# Mutating a minibinder against a pyridoxamine 5'-phosphate oxidase family protein

The target is a pyridoxamine 5'-phosphate oxidase family protein from Actinomycetes.

Target sequence: MPTPCTHEERVAAARLRLGQEFQMWVSTGGRSGPHLIPVAFVGDDGAIVTATGESSRTVRNLRETGRARVAVGTTSDVVMVDTTLAGLVPVPEIATDVADRFAAVSHDPRQLPGEWLSEPVD

Starting binder: SDDYFLNPPYGGKNGIAIFIVPAEDANKEKQFKKLLAKVEKLLEEQKDKKFAKEMRKKLKKIIKKFEKAGGDEDEIRKLINELILIRFKVLRKQ

Folding the sequences together gives this model.
Amino acid sequence: MPTPCTHEERVAAARLRLGQEFQMWVSTGGRSGPHLIPVAFVGDDGAIVTATGESSRTVRNLRETGRARVAVGTTSDVVMVDTTLAGLVPVPEIATDVADRFAAVSHDPRQLPGEWLSEPVD
Amino acid sequence: SDDYFLNPPYGGKNGIAIFIVPAEDANKEKQFKKLLAKVEKLLEEQKDKKFAKEMRKKLKKIIKKFEKAGGDEDEIRKLINELILIRFKVLRKQ
């Protein structure tokens, strides 16, 4: 566990870590209770940008509350950031450079997703 | 099915990009004004003048809605979303 630090030191460390990492956990809440997913992300103009399906619980929760908490790092060395929703943008409408940067750390978000063995079972 | 996790494919026509900002930076009127200024600057640099004129018409409508919102944060967030869409439309035009 890191030692306690000042608020300013925490903020600087969080911003640095967000600039170095490409994956995070996103926590949202809503009428269905808490929801938590791991996602790739990139930065764009001061925002944290990720993508998922338009019918997902994450998006539904964000439409309801406008809030998410994200965690970057490991359980022994984590940065947590409380966030608010700035926008929901259809993936075909995002700028090419944002899509390309996302593809470099995950997959091209303009591609239709397949099913993965690791997807939750209904 | 629920969302899925680490390195999931996510997108295509049914995908949504989620833009979130740290809560410390979350003053919606400030967000709106900063984003508007950036979009206006992009439009000044835009070489396609017909396209720029079309986008400025859209901005005028958004500005009127912002003035009518009277500080309502839910309404302002919707307008920020519209500005993000315009910003991306301008960036794709480059």
């Amino acid at each position: 566990m890191p030692t306690p630090c000042t608020h300013e030191e925490r903020v600087a460390a969080a911003r640095l870590r967000l600039g170095q990492e490409f994956q995070m956990w996103v926590s949202t809440g809503g009428r269905s209770g808490p929801h938590l997913i791991p996602v790739a992300f990139v930065g764009d103009d001061g925002a944290i940008v990720t993508a998922t399906g338009e019918s997902s619980r994450t998006v539904r929760n964000l439409r309801e509350t406008g809030r998410a908490r994200v965690a970057v790092g490991t359980t022994s060395d984590v940065v947590m950031v409380d966030t608010t929703l700035a926008g929901l943008v259809p993936v075909p409408e995002i700028a090419t450079d944002v899509a390309d940067r996302f593809a470099a750390v995950s997959h091209d978000p303009r591609q239709l997703p397949g099913e993965w063995l690791s997807e939750p079972v209904d | 099915s629920d969302d899925y996790f680490l390195n999931p494919p996510y997108g295509g026509k049914n995908g949504i990009a989620i833009f979130i900002v740290p809560a410390e930076d979350a003053n919606k009127e400030k967000q709106f004004k900063k984003l508007l200024a950036k979009v206006e600057k992009l439009l000044e640099e835009q070489k396609d003048k017909k396209f720029a004129k079309e986008m400025r018409k859209k901005l005028k409508k958004i500005i009127k809605k912002f003035e009518k919102a009277g500080g309502d944060e839910d309404e302002i967030r919707k307008l920020i979303n519209e500005l993000i869409l315009i910003r991306f439309k301008v960036l794709r035009k480059q």

Every structure and every change in binding described here is computed, not measured.

## Step 1: Phe5→Gly

Predicted affinity after Phe5→Gly stands about level with that of the baseline, the best design so far and for now the starting binder. In its binder loop, Phe5 rests against target Ser118, whereas glycine only grazes target Val39 and Ala40. The ring seems dispensable, but with nothing gained, the baseline stays.

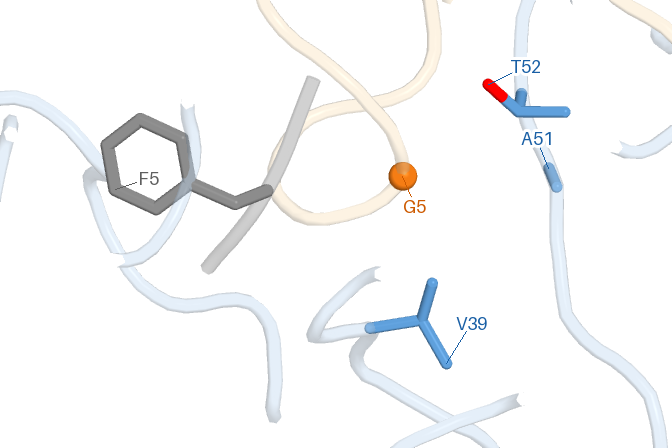
Phe5→Gly near target Val39, Ala51 and Thr52, with the old binder laid onto the new pose, the old side chain gray, the new one orange and target residues blue. Only one of the repeated predictions is pictured each time, with dashes for its possible hydrogen bonds; the text follows the consensus of the predictions, so the two can differ.

## Step 2: Asn7→Phe

With Asn7→Phe, modelled affinity is essentially retained. Asn7, in the same loop, skims target Trp116, while phenylalanine lies against target Ala40, Phe102 and Ser106. The contacts do not explain why this extra packing earns nothing, and the mutation is dropped.

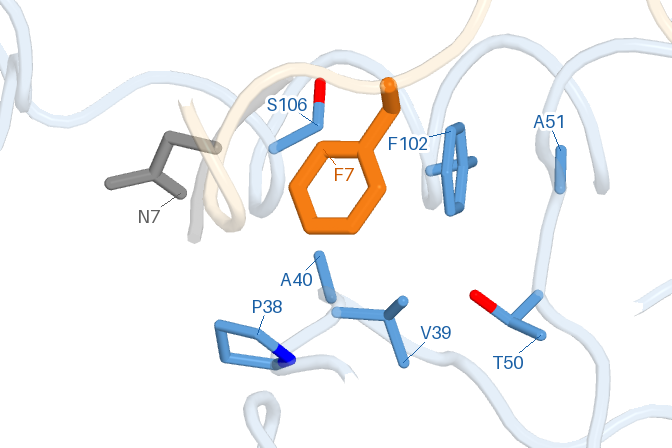
Asn7→Phe with target Ala40, Phe102 and Ser106, the old binder laid onto the new pose.

## Step 3: Phe5→Tyr

Per the model, Phe5→Tyr moves binding neither up nor down. The ring gains a hydroxyl and trades target Ser118 for target Pro38. Since glycine and tyrosine both do about as well as phenylalanine, position 5 is probably no anchor. Phe5 stays.

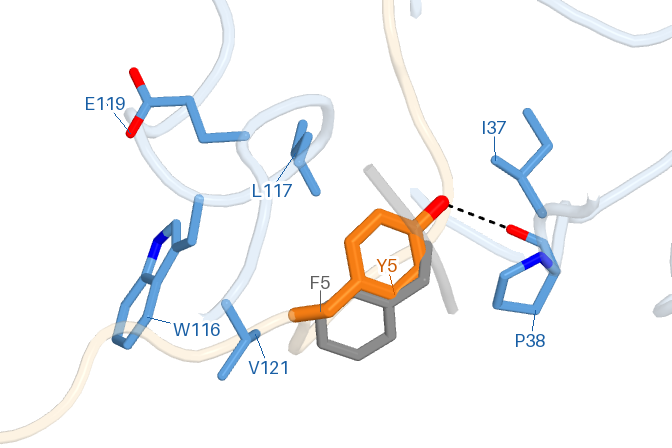
Phe5→Tyr with target Ile37, Pro38 and Trp116, the old binder laid onto the new pose.

## Step 4: Tyr10→Glu and Ile20→Leu

Computed affinity after Tyr10→Glu and Ile20→Leu stands roughly where the baseline's does. Tyr10, in the binder loop, brushes target Thr52, Val91, Pro109 and Gln111; glutamate finds no lasting partner.

Position 20 is on the binder's strand, and leucine preserves its backbone hydrogen bond to target Ile48. The side chain still meets target Thr83 and Leu85, but swaps packing on Ile48 and Thr84 for Ala68. Binder Val21 also picks up target Ala86, and binder Asn81 leaves target Gly87. The site appears to accept either aliphatic shape, although the paired mutations could mask each other. Neither is kept.

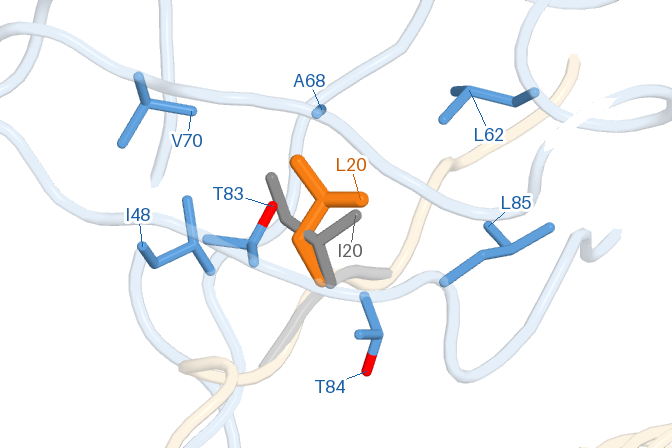
Ile20→Leu among target Ile48, Ala68, Thr83 and Leu85.

## Step 5: Tyr4→Asp and Phe88→Tyr

With Tyr4→Asp and Phe88→Tyr, predicted affinity improves over the baseline. Tyr4 hardly reaches target Pro38 from the binder loop. Aspartate settles against target Ile37 and Thr52 and hydrogen-bonds to Thr52, Ser56 and Thr58, whose hydroxyls are natural partners for a carboxylate.

Phe88, on the binder's third helix, covers target Val89, Glu93, Ile94 and Ala95. Tyrosine gives up Val89, holds the rest, reaches Val98 and hydrogen-bonds to target Asp44. A ring with a polar tip plausibly suits a hydrophobic patch bordered by an acid. Neither mutation is tested alone, so the credit cannot be divided; both enter the baseline.

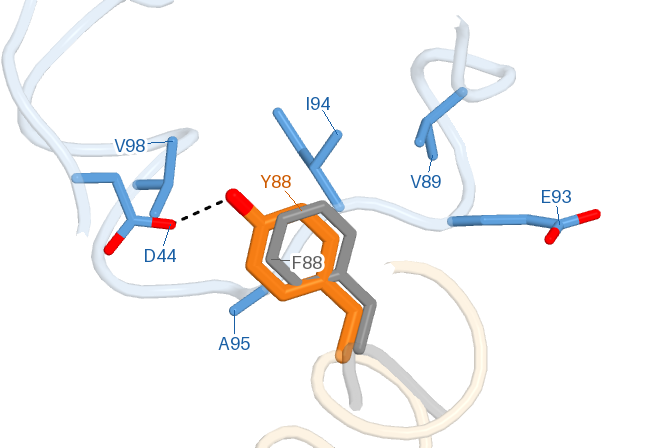
Phe88→Tyr with target Asp44, Val89, Glu93, Ile94, Ala95 and Val98.

## Step 6: Pro9→Phe

In the model, Pro9→Phe leaves binding about where it was. This loop proline has no persistent target contact in the current baseline. Phenylalanine reaches target Phe102, but binder Asp4 loses its hydrogen bond to target Ser56. The two effects may cancel, and proline is retained.

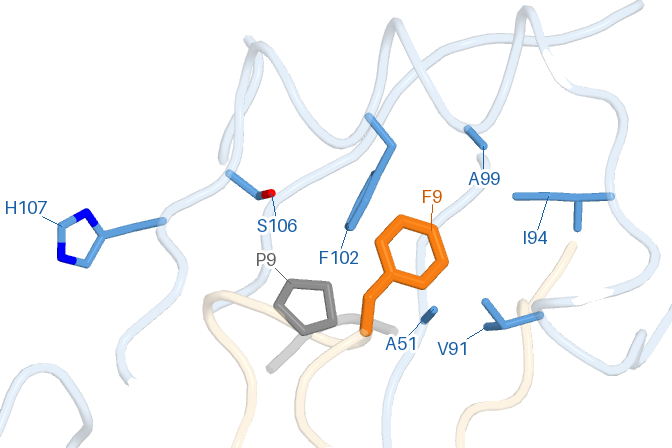
Pro9→Phe near target Val91, Phe102 and Ser106.

## Step 7: Phe19→Val

Predicted affinity after Phe19→Val stands above that of the baseline. From the binder's strand, Phe19 spreads over target Ala47, Val49, Ala86, Gly87 and Val89. Valine packs only against Val49 and Gly87, while preserving the backbone hydrogen bonds to Ala86 and Gly87.

The binder's third helix adjusts: Ile84 shifts from target Val89 to Ala86, Tyr88 gains target Val89, and Arg92 gains target Ile94. Binder Arg77 releases target Leu85, and binder Phe5 releases target Trp116. Valine's β-branched side chain favors strands, and removing the ring may let the helix seat better. Val19 is carried forward.

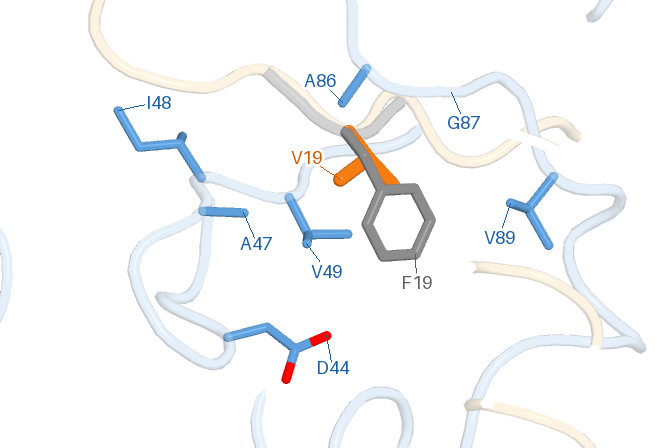
Phe19→Val with target Ala47, Val49, Ala86, Gly87 and Val89.

## Step 8: Glu24→Tyr

With Glu24→Tyr, computed affinity falls far below the baseline. Glu24, in the loop after the binder's strand, forms a salt bridge with Arg15 on a target helix. Tyrosine instead lies across target Val11, Ala14, Arg15 and Val81.

Binder Leu6 and Pro22 gain contacts with target Gln23 and Ile48, respectively, but binder Val21 loses target Ala47 and binder Ala26 loses target Thr84. The likely reading is that packing cannot replace the charge pair, and that the ring disturbs this end of the strand. Glu24 stays.

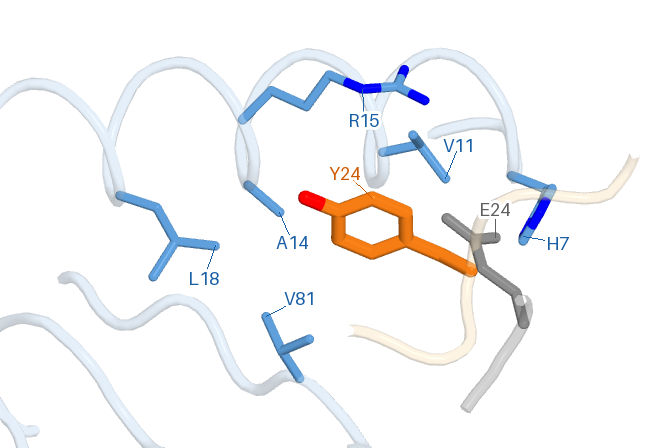
Glu24→Tyr beside target Val11, Ala14, Arg15 and Val81.

## Step 9: Pro8→Thr

Modelled binding after Pro8→Thr moves little either way. Threonine turns the loop proline's glancing contact with target Trp116 into firmer packing. Binder Leu6 joins it there, and binder Arg77 regains target Leu85. Any benefit may be offset by a less rigid loop, and the baseline is unchanged.

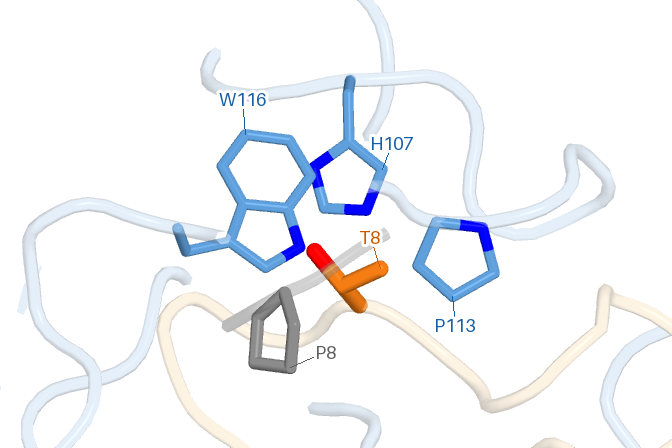
Pro8→Thr near target His107, Pro113 and Trp116.

## Step 10: Gly11→Tyr and Lys13→Arg

Expected affinity after Gly11→Tyr and Lys13→Arg stands about even with the baseline. Both lie in the loop leading into the binder's strand. Gly11 just brushes target Val91, whereas tyrosine leans on target Leu112 and Pro113. Arginine, like the lysine before it, only skims target Glu54, and also grazes target Pro92.

Binder Pro9 loses the contact it has with target Trp116 in this baseline, and binder Arg77 gains target Leu85. This looks like an even exchange, and neither mutation is kept.

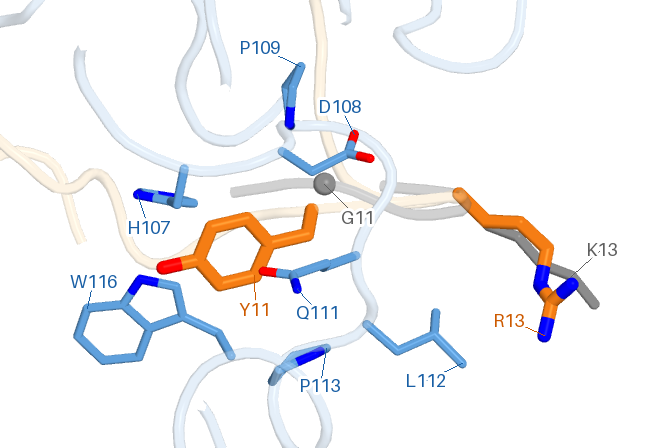
The Gly11→Tyr and Lys13→Arg variant near target Pro109, Leu112, Pro113 and Trp116.

## Step 11: Ile16→Phe and Pro22→Phe

With Ile16→Phe and Pro22→Phe, predicted affinity drops sharply from the baseline. These mutations sit toward opposite ends of the binder's strand. Phe16 keeps isoleucine's backbone hydrogen bond to target Thr52 and its packing on target Glu54, Val59, Leu88 and Val89, adding Pro90. Phe22 keeps proline's contact with target Val81 and extends to target Arg15 and Leu18.

Binder Ile18 gains target Thr52, but binder Ala17 loses its packing on target Val89 and binder Arg92 leaves target Ala95. Bulky rings may strain the strand's fit, though the contacts do not show which is responsible. Both are discarded.

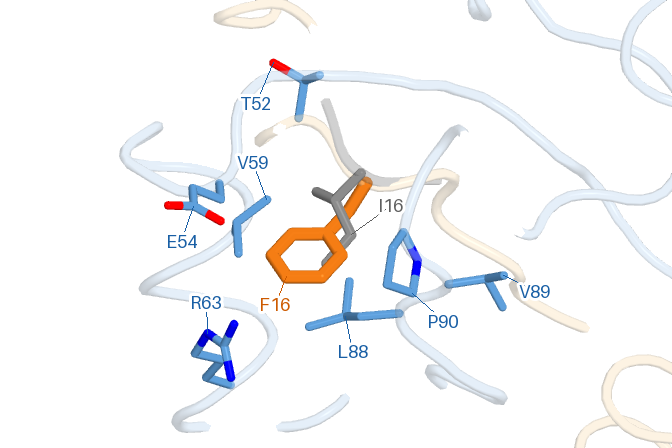
Ile16→Phe among target Thr52, Glu54, Val59, Leu88, Val89 and Pro90.

## Step 12: Val21→Thr

Per the model, Val21→Thr shifts binding neither up nor down. Threonine has nearly valine's shape, and it preserves this strand position's packing on target Ala47 and backbone hydrogen bond to target Thr84. Binder Asp4 gains a hydrogen bond to the backbone of target Thr58, while binder Ala26 loses target Thr84. A hydroxyl seems tolerated here, but valine stays.

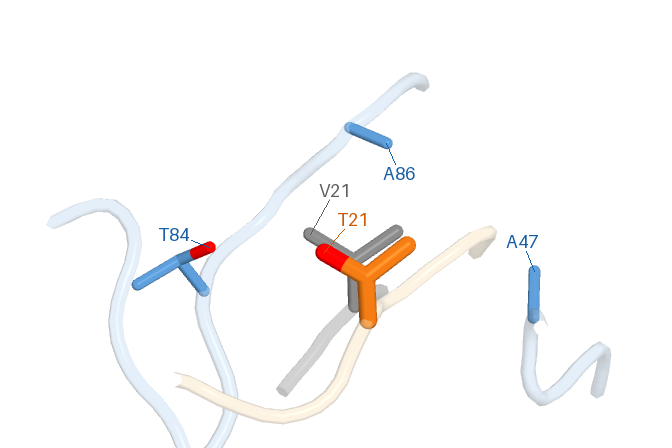
Val21→Thr with target Ala47, Thr84 and Ala86.

## Step 13: Gly11→Met

Computed affinity after Gly11→Met stands close to the baseline's. Where glycine grazes target Val91, methionine nestles against Val91, Ala99 and Phe102. Binder Asp3 gains target Ser56 and binder Tyr10 gains target Ala51, but binder Pro9 again loses target Trp116. As in step 10, a larger residue here seems to rearrange loop contacts without net benefit, so glycine remains.

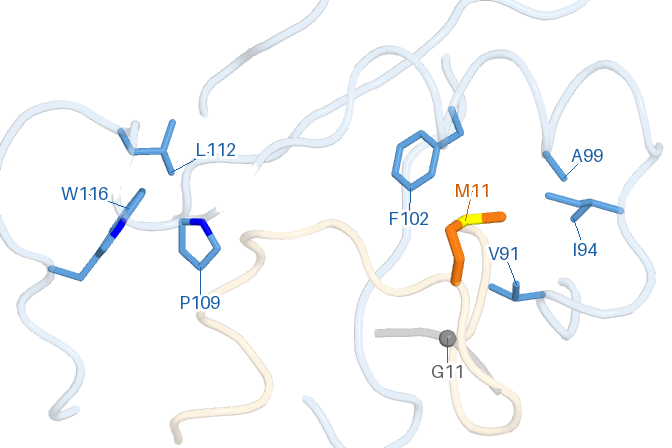
Gly11→Met with target Val91, Ala99 and Phe102.

## Step 14: Val21→Ile and Arg77→Lys

With Val21→Ile and Arg77→Lys, modelled affinity is about the same as the baseline's. Isoleucine repeats valine's contacts with target Ala47 and Thr84. On the binder's third helix, Arg77 is only loosely near target Leu85 and Ala86, and lysine makes no consistent contact. Position 21 appears content with any of the β-branched residues, and position 77 looks peripheral. Neither mutation is adopted.

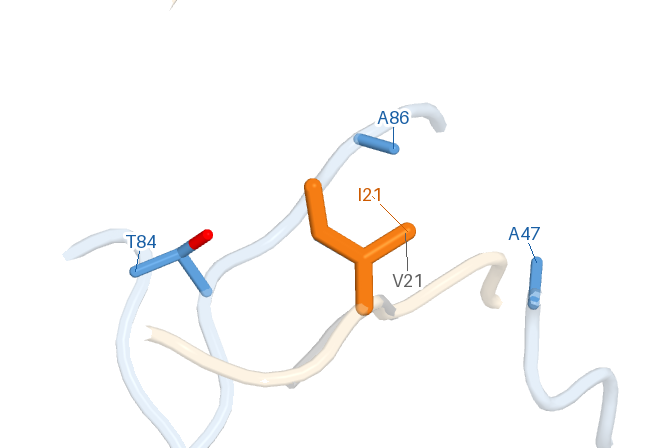
Val21→Ile with target Ala47, Thr84 and Ala86.

## Step 15: Ala17→Arg

In the model, Ala17→Arg sends binding steeply downward. Ala17, on the binder's strand, packs against target Val89 and hydrogen-bonds to its backbone. Arginine retains both interactions and pushes in among target Val49, Ala51, Val91, Ile94 and Phe102.

Those neighbors are all nonpolar, so the charge is probably buried without a partner. Binder Asn14 also loses its backbone hydrogen bond to target Glu54, and binder Val19 loses target Val49, which suggests crowding. Alanine stays.

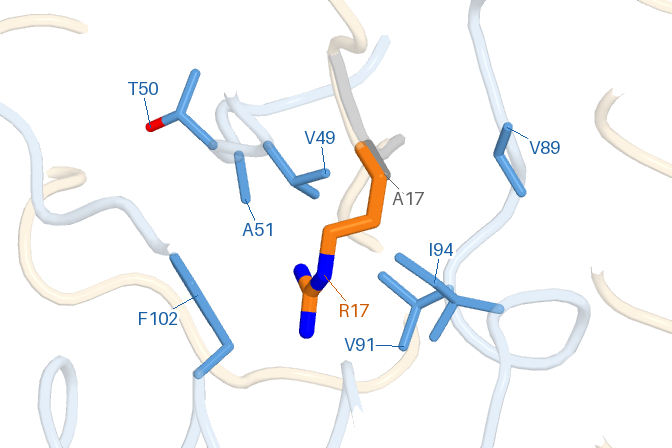
Ala17→Arg among target Val49, Ala51, Val89, Val91, Ile94 and Phe102.

## Step 16: Asp3→Arg

Predicted affinity after Asp3→Arg stands roughly level with the baseline. Asp3, near the binder's N-terminus, rests on target His35, while arginine has no stable partner. Reversing the charge makes little difference, so this contact probably matters little. The mutation is not kept.

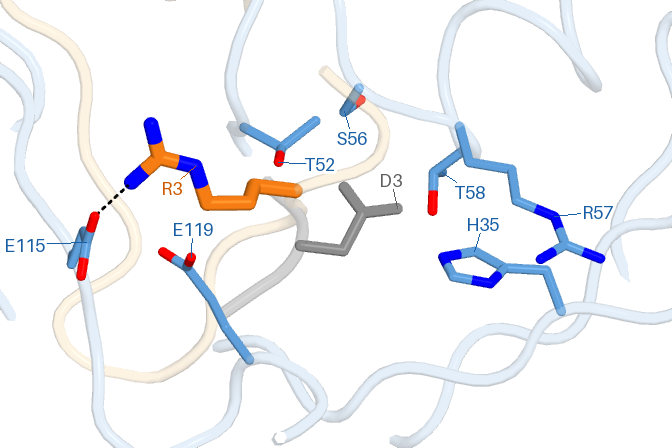
Asp3→Arg near target His35, Ser56 and Arg57.

## The final design

The best design comes from step 7 and carries Tyr4→Asp, Phe19→Val and Phe88→Tyr. It is predicted to bind far better than the starting binder, and its interface is modelled with confidence.

Final binder: SDDDFLNPPYGGKNGIAIVIVPAEDANKEKQFKKLLAKVEKLLEEQKDKKFAKEMRKKLKKIIKKFEKAGGDEDEIRKLINELILIRYKVLRKQ

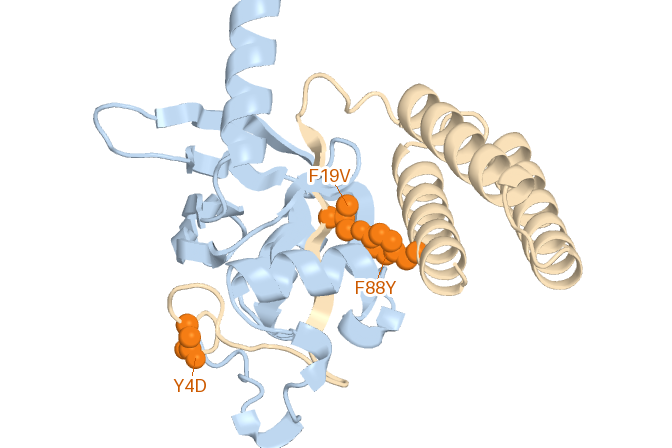
The whole final complex, with the target pale blue, the binder pale orange and the side chains that differ from the start as orange spheres.

## What this target wants from a binder

The predictions favor a binder strand, here residues 15 to 22, that pairs through its backbone with target Ile48 to Thr52 on one side and target Thr84 to Val91 on the other. Compact side chains suit it. Binder Ile16 and Ile18 meet target Val59 and Leu88, Ile20 meets target Ile48 and Leu85, and Ala17 fits against target Val89. Valine is preferred to phenylalanine at binder position 19, while position 21 accepts valine, threonine or isoleucine.

Beyond the strand, the predictions favor an acid at binder position 24, facing target Arg15, and a helix covering target Val89, Ile94 and Ala95, with binder Arg87 and Tyr88 engaging target Asp44. Tyr88 helps as a pair with binder Asp4, although Asp4's hydrogen bonds do not persist in the final model. Otherwise the binder's N-terminal loop tolerates many mutations and rewards none of them.

The changes to avoid, on these predictions, are a long charged side chain at binder position 17, aromatic rings at 16 and 22 together, and a ring in place of the acid at 24. Each enlarges the mutated residues' footprint on the target, yet each is expected to weaken binding greatly.